Client: The target is the archaeal UPF0235 protein HA254_00105.

Target sequence: MVIDSQNAELDLEIIANSREFGIAGFNPWTNALRVKVKAKPLKGEANREILNGLAEIFGRKTEIIRGEKNRKKRILVKGISWPELKKLIQAIQKT

Starting nanobody sequence: QVQLVESGGGLVQPGRSLRLSCAASGYDVEYAPMAWYRQAPGKQRELVASIKRDGSTNYADSVKGRFTISRDNGKNTVYLQMNSLKPEDTAVYYCNVRAINYWGQGTQVTVSS

Here is the predicted structure of the unmutated complex.
């Protein structure tokens, strides 16, 4: 049995003022995830919406580690390796 | 890799009980709404019970008072306790993670005298 404590960092590009929260796309060359939020840009409500929504999608705790006031952000996704996270993102986009 | 594995189905007589389990891997059930659906032959898949991230629950009218959804975050498992089973409960029961539209394989429940 292997204890896996790896975390993954993921770059985000935020599309604010959208009708619904969701993933809008993923660029496999830059590894940036485009995320739609309902909240206005660069506000605390937007960050809370991002973190809660992505935690539900990934089934993992998420934290902003860079760009808290910027539409380009970096998050930490806990308890998953980058290769596993990339597979999860790709699977989600195929549905 | 996300997996949802349902178990606990079977053939039982009316009035008896079953407990279904949905074991998740690659996804923590703590962070998202989880649900049980069922589909009888020739019918549309219908929601049976759901549990939100905060632990609040919702049930279809046809099962209220008889079925209980619960979650054990330590075992990463969601349960459906089904009491006072009726022939009308006969169906394949599916576990679902709504946020990623992910489904288990299903487990058959047959209630027959």
């Amino acid at each position: 049995m292997v204890i896996d404590s790896q975390n993954a960092e993921l770059d985000l590009e935020i599309i604010a003022n959208s009708r619904e929260f969701g993933i809008a796309g993923f660029n496999p060359w830059t590894n940036a995830l485009r995320v739609k939020v309902k909240a206005k840009p660069l506000k605390g409500e937007a960050n809370r919406e991002i973190l809660n929504g992505l935690a539900e999608i990934f089934g993992r705790k998420t934290e902003i580690i860079r760009g808290e006031k910027n539409r380009k952000k970096r998050i930490l996704v806990k308890g998953i390796s980058w290769p596993e996270l990339k597979k999860l993102i790709q699977a989600i986009q195929k549905t | 890799q996300v997996q949802l594995v349902e178990s606990g189905g079977g053939l039982v007589q009316p009035g008896r009980s079953l407990r279904l389990s949905c074991a998740a891997s690659g996804y923590d059930v703590e962070y998202a709404p989880m649900a049980w659906y069922r589909q009888a032959p020739g019918k549309q898949r219908e929601l049976v019970a759901s549990i939100k991230r905060d632990g609040s629950t919702n049930y279809a009218d046809s099962v209220k008072g008889r079925f209980t959804i619960s979650r054990d975050n330590g075992k990463n498992t969601v349960y459906l306790q089904m009491n006072s089973l009726k022939p009308e409960d006969t169906a394949v029961y599916y576990c679902n993670v709504r946020a990623i539209n992910y489904w288990g394989q299903g487990t058959q429940v047959t209630v027959s005298s």

Consultant: All structures and binding effects here are computed estimates, untested by experiment.

Client: Numbering sequentially along each chain, are the nanobody's CDR1 edits Gly26→His and Pro33→Thr harmful or helpful together?

Consultant: Helpful, the prediction says, so this mutant becomes the template. His26 keeps glycine's backbone hydrogen bond to target Arg60. Pro33 rested against target Glu56, whereas Thr33 bonds to it through its backbone, which has the amide hydrogen that proline lacks. That may outweigh the packing lost between binder Tyr31 and target Gly59, and between binder Ala32 and target Glu56, but neither edit can be credited alone.

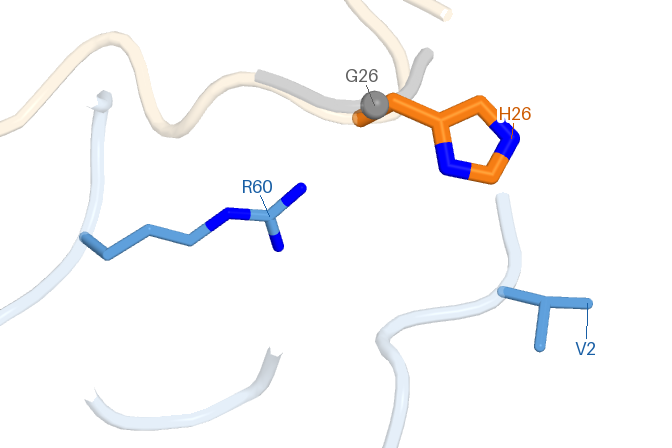
Gly26→His near target Val2 and Arg60, with the old side chain in gray, the new one in orange and the target's residues in blue. Throughout, dashed lines are the polar contacts of just the one model drawn; the discussion ignores those that don't recur across predictions.

Client: Is it correct to say that the mutant with Tyr27→Asp and Tyr31→Asn outperforms the template?

Consultant: No, it is predicted to bind far worse, and it has no reliable placement on the target. In CDR1, Tyr27 hydrogen-bonds to the backbone of target Glu56 and lies against Phe58 and Gly59, while Tyr31 covers target Ala55, Arg60 and Lys61. Short polar side chains probably cannot replace those broad rings.

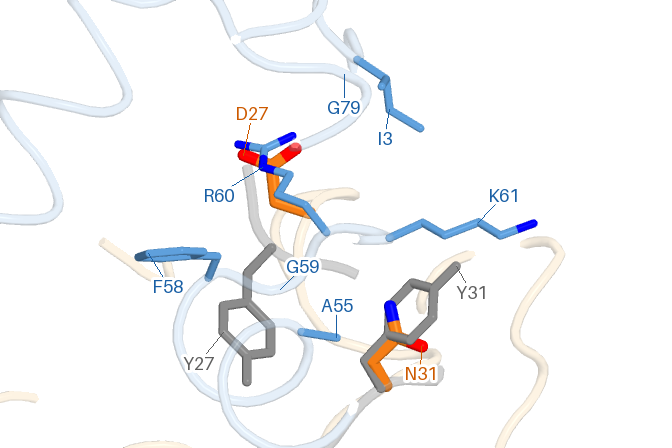
Tyr27→Asp and Tyr31→Asn, overlaid on the template's pose, near target Ala55, Phe58, Gly59, Arg60 and Lys61.

Client: Where does the mutant with Asp28→Leu and Ile100→Leu land relative to the template?

Consultant: Below it in predicted binding. Leu28 keeps the backbone-to-backbone hydrogen bond with target Gly59 and adds packing on target Met1. In CDR3, Leu100 reaches target Ile92 as well as the Ile57 that isoleucine touched. The nanobody also shifts position. Losing a negative charge near target Arg60 could be the cost, though the added contacts alone would not suggest a decline.

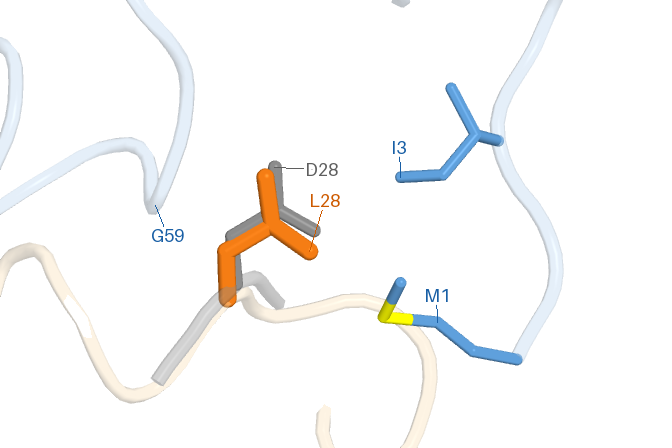
Asp28→Leu with target Met1, Ile3 and Gly59.

Client: Is pairing Ile100→Leu with Tyr102→His harmful or helpful?

Consultant: Neither, apparently: predicted binding is about the same, and the template stays. Leu100 again extends the hydrophobic contact from target Ile57 to Ile92, while binder position 102 makes no lasting contact with either side chain. Leucine seems tolerated here, which casts suspicion on Asp28→Leu in the previous mutant.

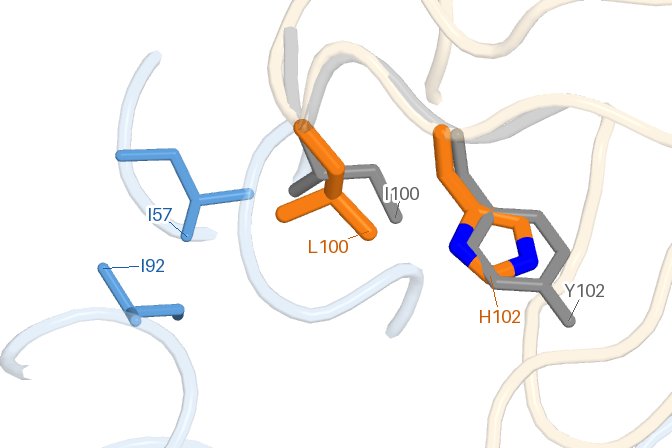
Ile100→Leu and Tyr102→His with target Ile57 and Ile92.

Client: Does Tyr31→Asn by itself outperform the template?

Consultant: No, it is expected to underperform by a wide margin. The ring's packing on target Ala55, Arg60 and Lys61 gives way to no dependable binding arrangement, so this edit alone is enough to upset the model. Arginine and lysine have long hydrocarbon stems that an aromatic ring can lie along, and asparagine probably offers them too little surface.

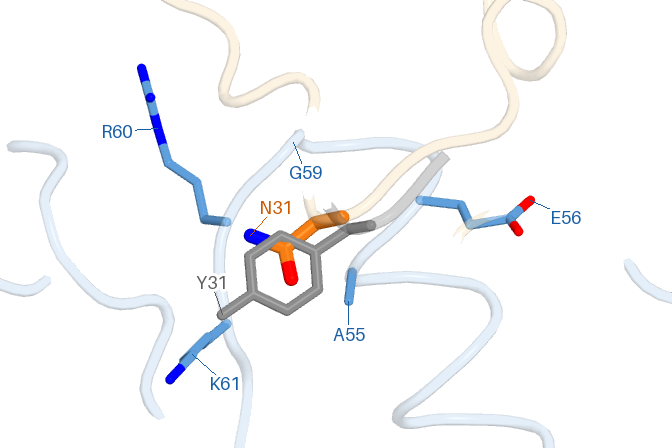
Tyr31→Asn with target Ala55, Glu56, Gly59, Arg60 and Lys61.

Client: Where do Tyr27→Phe and Ala32→Tyr together put the design?

Consultant: Far below the template, by prediction, with the docking uncertain. Phe27 lacks the hydroxyl that can bond to the backbone of target Glu56. Binder Ala32 only grazed that same glutamate, and a tyrosine in its place may crowd the loop or the target. This pair cannot tell us which matters more.

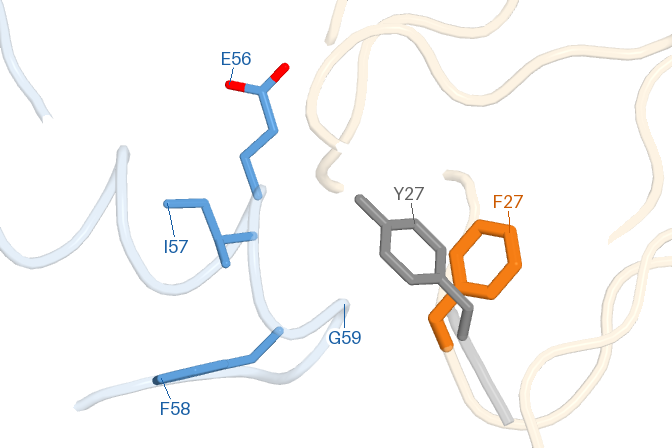
Tyr27→Phe and Ala32→Tyr's companion view, showing Tyr27→Phe overlaid on the template's pose with target Glu56, Ile57, Phe58 and Gly59.

Client: Is Arg53→Leu, in CDR2, harmful or helpful?

Consultant: Harmful, according to the model. Arg53 hydrogen-bonds to Asn52 in a target helix, while Leu53 has no consistent contact. Leucine is shorter and its side chain cannot donate a hydrogen bond, so the loss of that polar link is the likely cause.

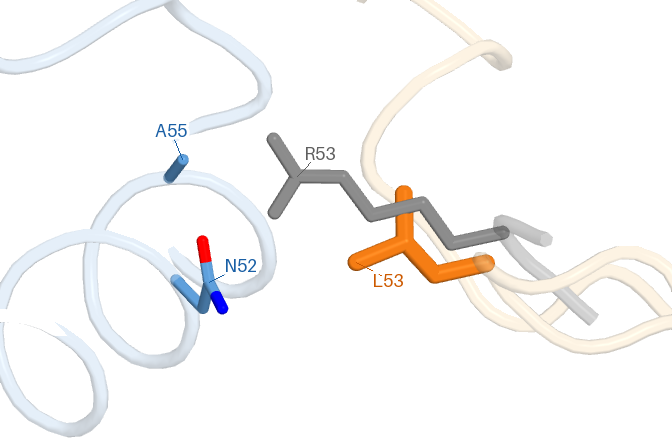
Arg53→Leu with target Asn52 and Ala55.

Client: Is it correct to say that Ala32→Asp with Arg53→Lys beats the template?

Consultant: No, its computed binding is much poorer, and no trustworthy complex emerges. Asp32 puts a negative charge where alanine brushed target Glu56, which could cause repulsion. Lys53 stays positive but may not reproduce arginine's hydrogen bond to target Asn52. Either could contribute.

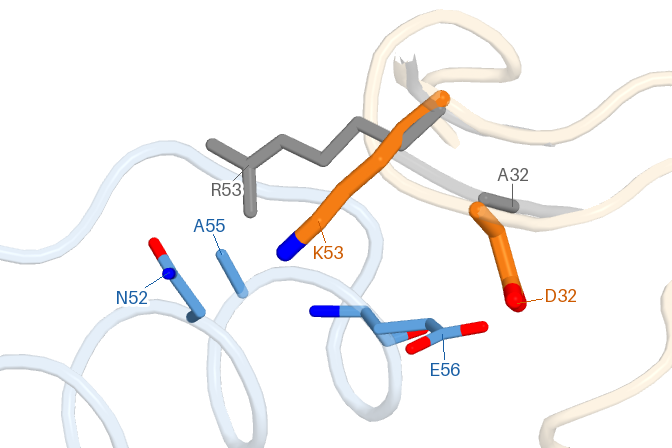
Ala32→Asp and Arg53→Lys, overlaid on the template's pose, with target Asn52, Ala55 and Glu56.

Client: Where does Tyr27→Phe alone land?

Consultant: On par in predicted binding, so the template keeps its tyrosine. Phe27 gives up the hydrogen bond to the backbone of target Glu56, but still lies on Phe58 and Gly59 and adds Ile57. Binder Tyr31 also regains target Gly59. The ring appears to matter more than the hydroxyl, and Ala32→Tyr becomes the likelier source of trouble in the earlier pair.

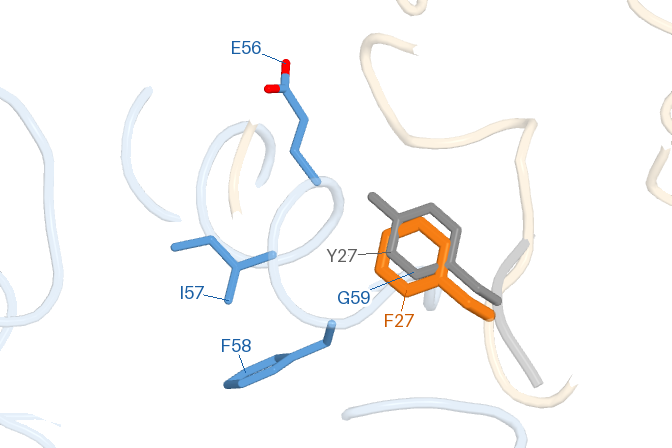
Tyr27→Phe with target Glu56, Ile57, Phe58 and Gly59.

Client: Are Tyr27→Arg and Tyr31→Met harmful or helpful as a pair?

Consultant: Very harmful, the prediction suggests, with no convincing fit to the target. Both replacements are long, but they are flexible and lack a ring. They may be poor substitutes for the rigid faces that Tyr27 presents to target Phe58 and Gly59, and Tyr31 to target Ala55, Arg60 and Lys61.

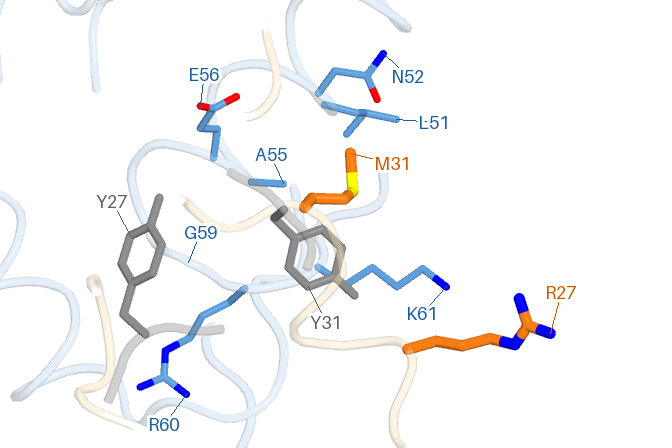
Tyr27→Arg and Tyr31→Met with target Ala55, Glu56, Gly59, Arg60 and Lys61.

Client: Does the mutant carrying Ala32→Leu and Arg53→Val outperform the template?

Consultant: No, it is predicted to fall far short, and its position on the target is unresolved. Val53 cannot make arginine's side-chain bond to target Asn52, and Leu32 adds bulk beside target Glu56. Leucine at 53 had a milder effect, so crowding at 32 plausibly adds to the damage.

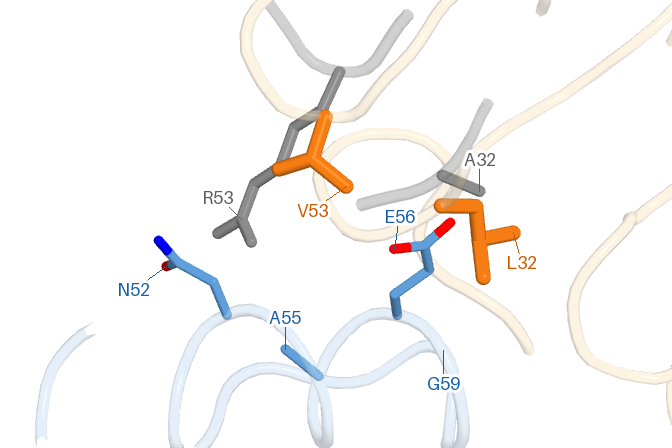
Ala32→Leu and Arg53→Val with target Asn52, Ala55, Glu56 and Gly59.

Client: Where does Tyr31→Asp plus Arg53→Asn land?

Consultant: Far below the template in the predictions, without a credible docked structure. Asp31 might seem a match for positively charged target Arg60 and Lys61, but it removes the ring that lay on them. Asn53 can form hydrogen bonds, yet may be too short to reach target Asn52.

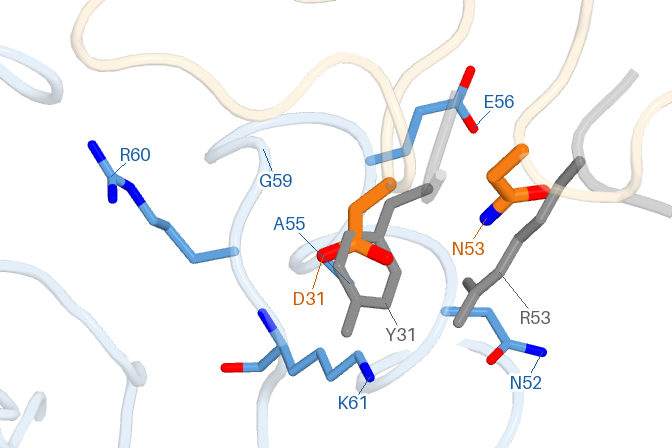
Tyr31→Asp and Arg53→Asn with target Asn52, Ala55, Arg60 and Lys61.

Client: Is Tyr31→Arg with Ala32→Asn harmful or helpful?

Consultant: Strongly harmful, as modeled, and the binding geometry is again uncertain. Arg31 brings positive charge to where tyrosine met target Arg60 and Lys61, while Asn32 enlarges the side chain next to target Glu56. Repulsion and crowding are both possible explanations.

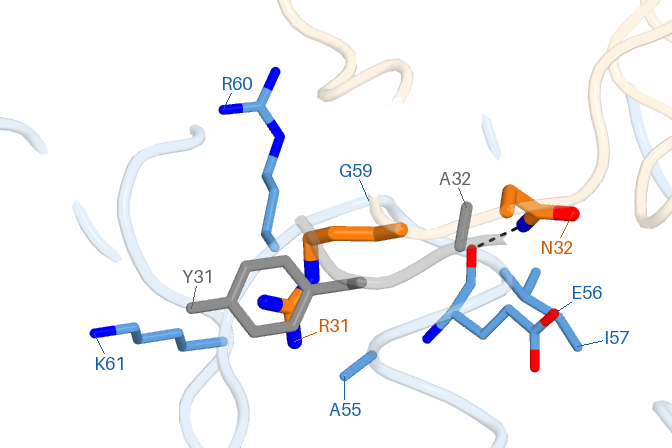
Tyr31→Arg and Ala32→Asn with target Ala55, Glu56, Arg60 and Lys61.

Client: Is it correct to say that Tyr27→Thr outperforms the template?

Consultant: No, predicted binding drops sharply, and the model finds no reliable placement. Threonine has a hydroxyl, but probably lacks the reach to bond to the backbone of target Glu56 or cover Phe58 and Gly59. Since phenylalanine was tolerated, the comparison points to the aromatic ring as what this position needs.

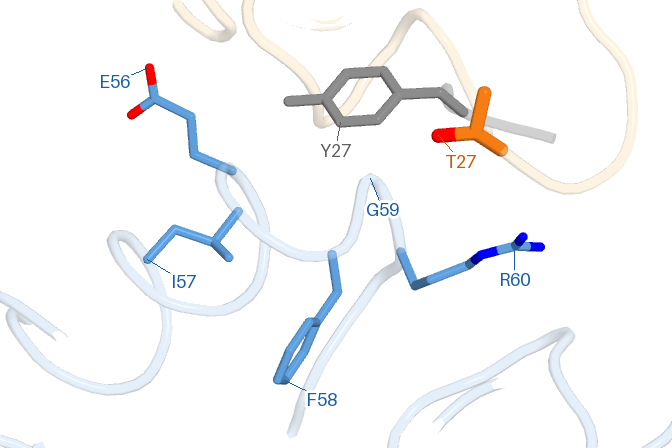
Tyr27→Thr with target Glu56, Ile57, Phe58, Gly59 and Arg60.

Client: Where does Ala32→Gly land relative to the template?

Consultant: Above it in predicted binding, and it becomes the new template. Like alanine, Gly32 only skims target Glu56, but neighboring binder Tyr31 recovers its packing on target Gly59. Removing the methyl group may give CDR1 the room or flexibility to settle closer. That fits the poor showing of every larger residue at 32, although each of those came with another edit.

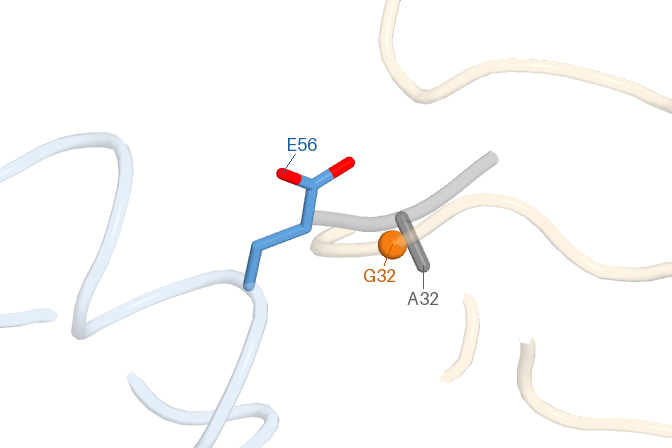
Ala32→Gly with target Glu56.

Client: Are Tyr31→Gln and Ala99→Tyr harmful or helpful together?

Consultant: Harmful, in the prediction. Gln31 holds on to target Gly59, Arg60 and Lys61 but loses Ala55. In CDR3, Tyr99 touches the same target residues as alanine, Glu56 and Ile57. Binder Arg53 recovers a hydrogen bond to target Asn52 that the current template lacks. However, binder Asp28 loses the template's salt bridge with target Arg60, and binder Ile100 comes off target Ile57 and Ile92. The bulky Tyr99 may push its neighbor away, though the missing ring at 31 could also be responsible.

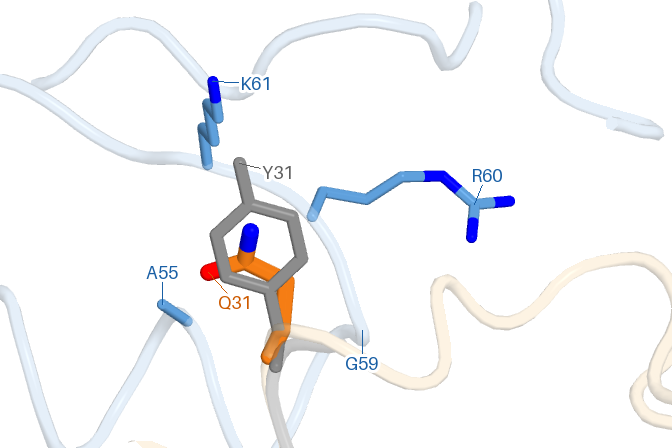
Tyr31→Gln with target Ala55, Gly59, Arg60 and Lys61.

Client: With Gly32 now in place, does Ile100→Leu plus Tyr102→His outperform the template?

Consultant: Yes, it is predicted to bind better, and both edits are carried forward. Leu100 sits against target Ile57 and Ile92, as isoleucine does in this template, and binder position 102 still has no persistent contact. The contacts do not explain the gain. The same pair was neutral with Ala32, so its effect may depend on the rest of the nanobody.

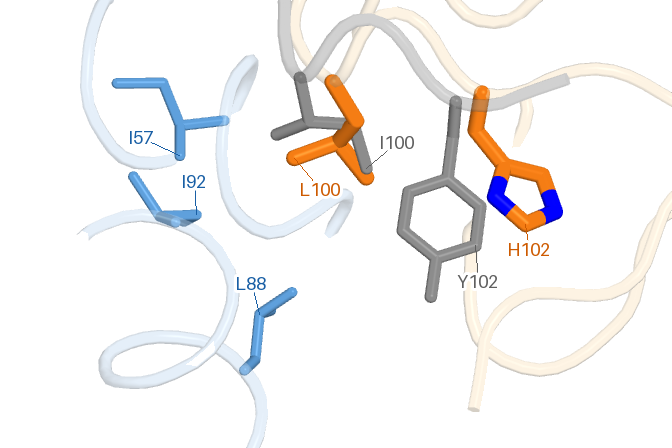
Ile100→Leu and Tyr102→His with target Ile57, Leu88 and Ile92.

Client: Where does Asp28→Pro land?

Consultant: Far below the template in computed binding, with no dependable complex. Asp28 makes both a backbone-to-backbone hydrogen bond with target Gly59 and a salt bridge with target Arg60. Proline removes the charge and the amide hydrogen, and restricts the loop's shape, so it probably compromises both links.

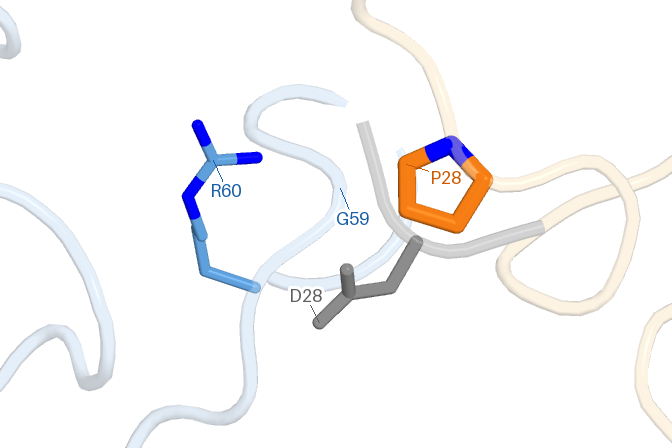
Asp28→Pro with target Gly59 and Arg60.

Client: Which design is best overall?

Consultant: The one carrying Gly26→His, Ala32→Gly, Pro33→Thr, Ile100→Leu and Tyr102→His. It is predicted to bind far better than the starting nanobody, and its interface is modeled with confidence.

Final sequence: QVQLVESGGGLVQPGRSLRLSCAASHYDVEYGTMAWYRQAPGKQRELVASIKRDGSTNYADSVKGRFTISRDNGKNTVYLQMNSLKPEDTAVYYCNVRALNHWGQGTQVTVSS

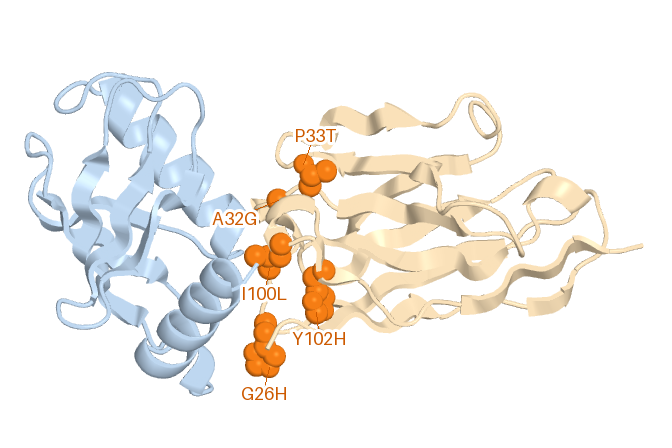
The whole final complex, with the target in pale blue, the binder in pale orange and the side chains that differ from the start as orange spheres.

Client: What does this target want from a binder?

Consultant: The predictions favor a CDR1 that fits around the end of a target helix and the loop after it, from Ala55 to Lys61. Binder position 27 needs an aromatic ring against target Phe58 and Gly59, with tyrosine or phenylalanine serving equally. Position 31 does best with tyrosine spread over target Ala55, Gly59, Arg60 and Lys61. Position 28 favors aspartate, whose backbone pairs with target Gly59 while its charge meets Arg60.

In CDR3, the models favor a small alanine at 99 against target Glu56 and Ile57, and a branched hydrophobic residue at 100, leucine in the best design, on target Ile57 and Ile92. Glycine is preferred at 32. Arginine at 53 also looks worth keeping, although its bond to target Asn52 is not among the final design's main contacts.

They argue against losing either CDR1 ring, putting proline at 28, or adding bulk or charge at 32. Leucine at 28 and tyrosine at 99 are also suspect, though each appears only alongside another edit.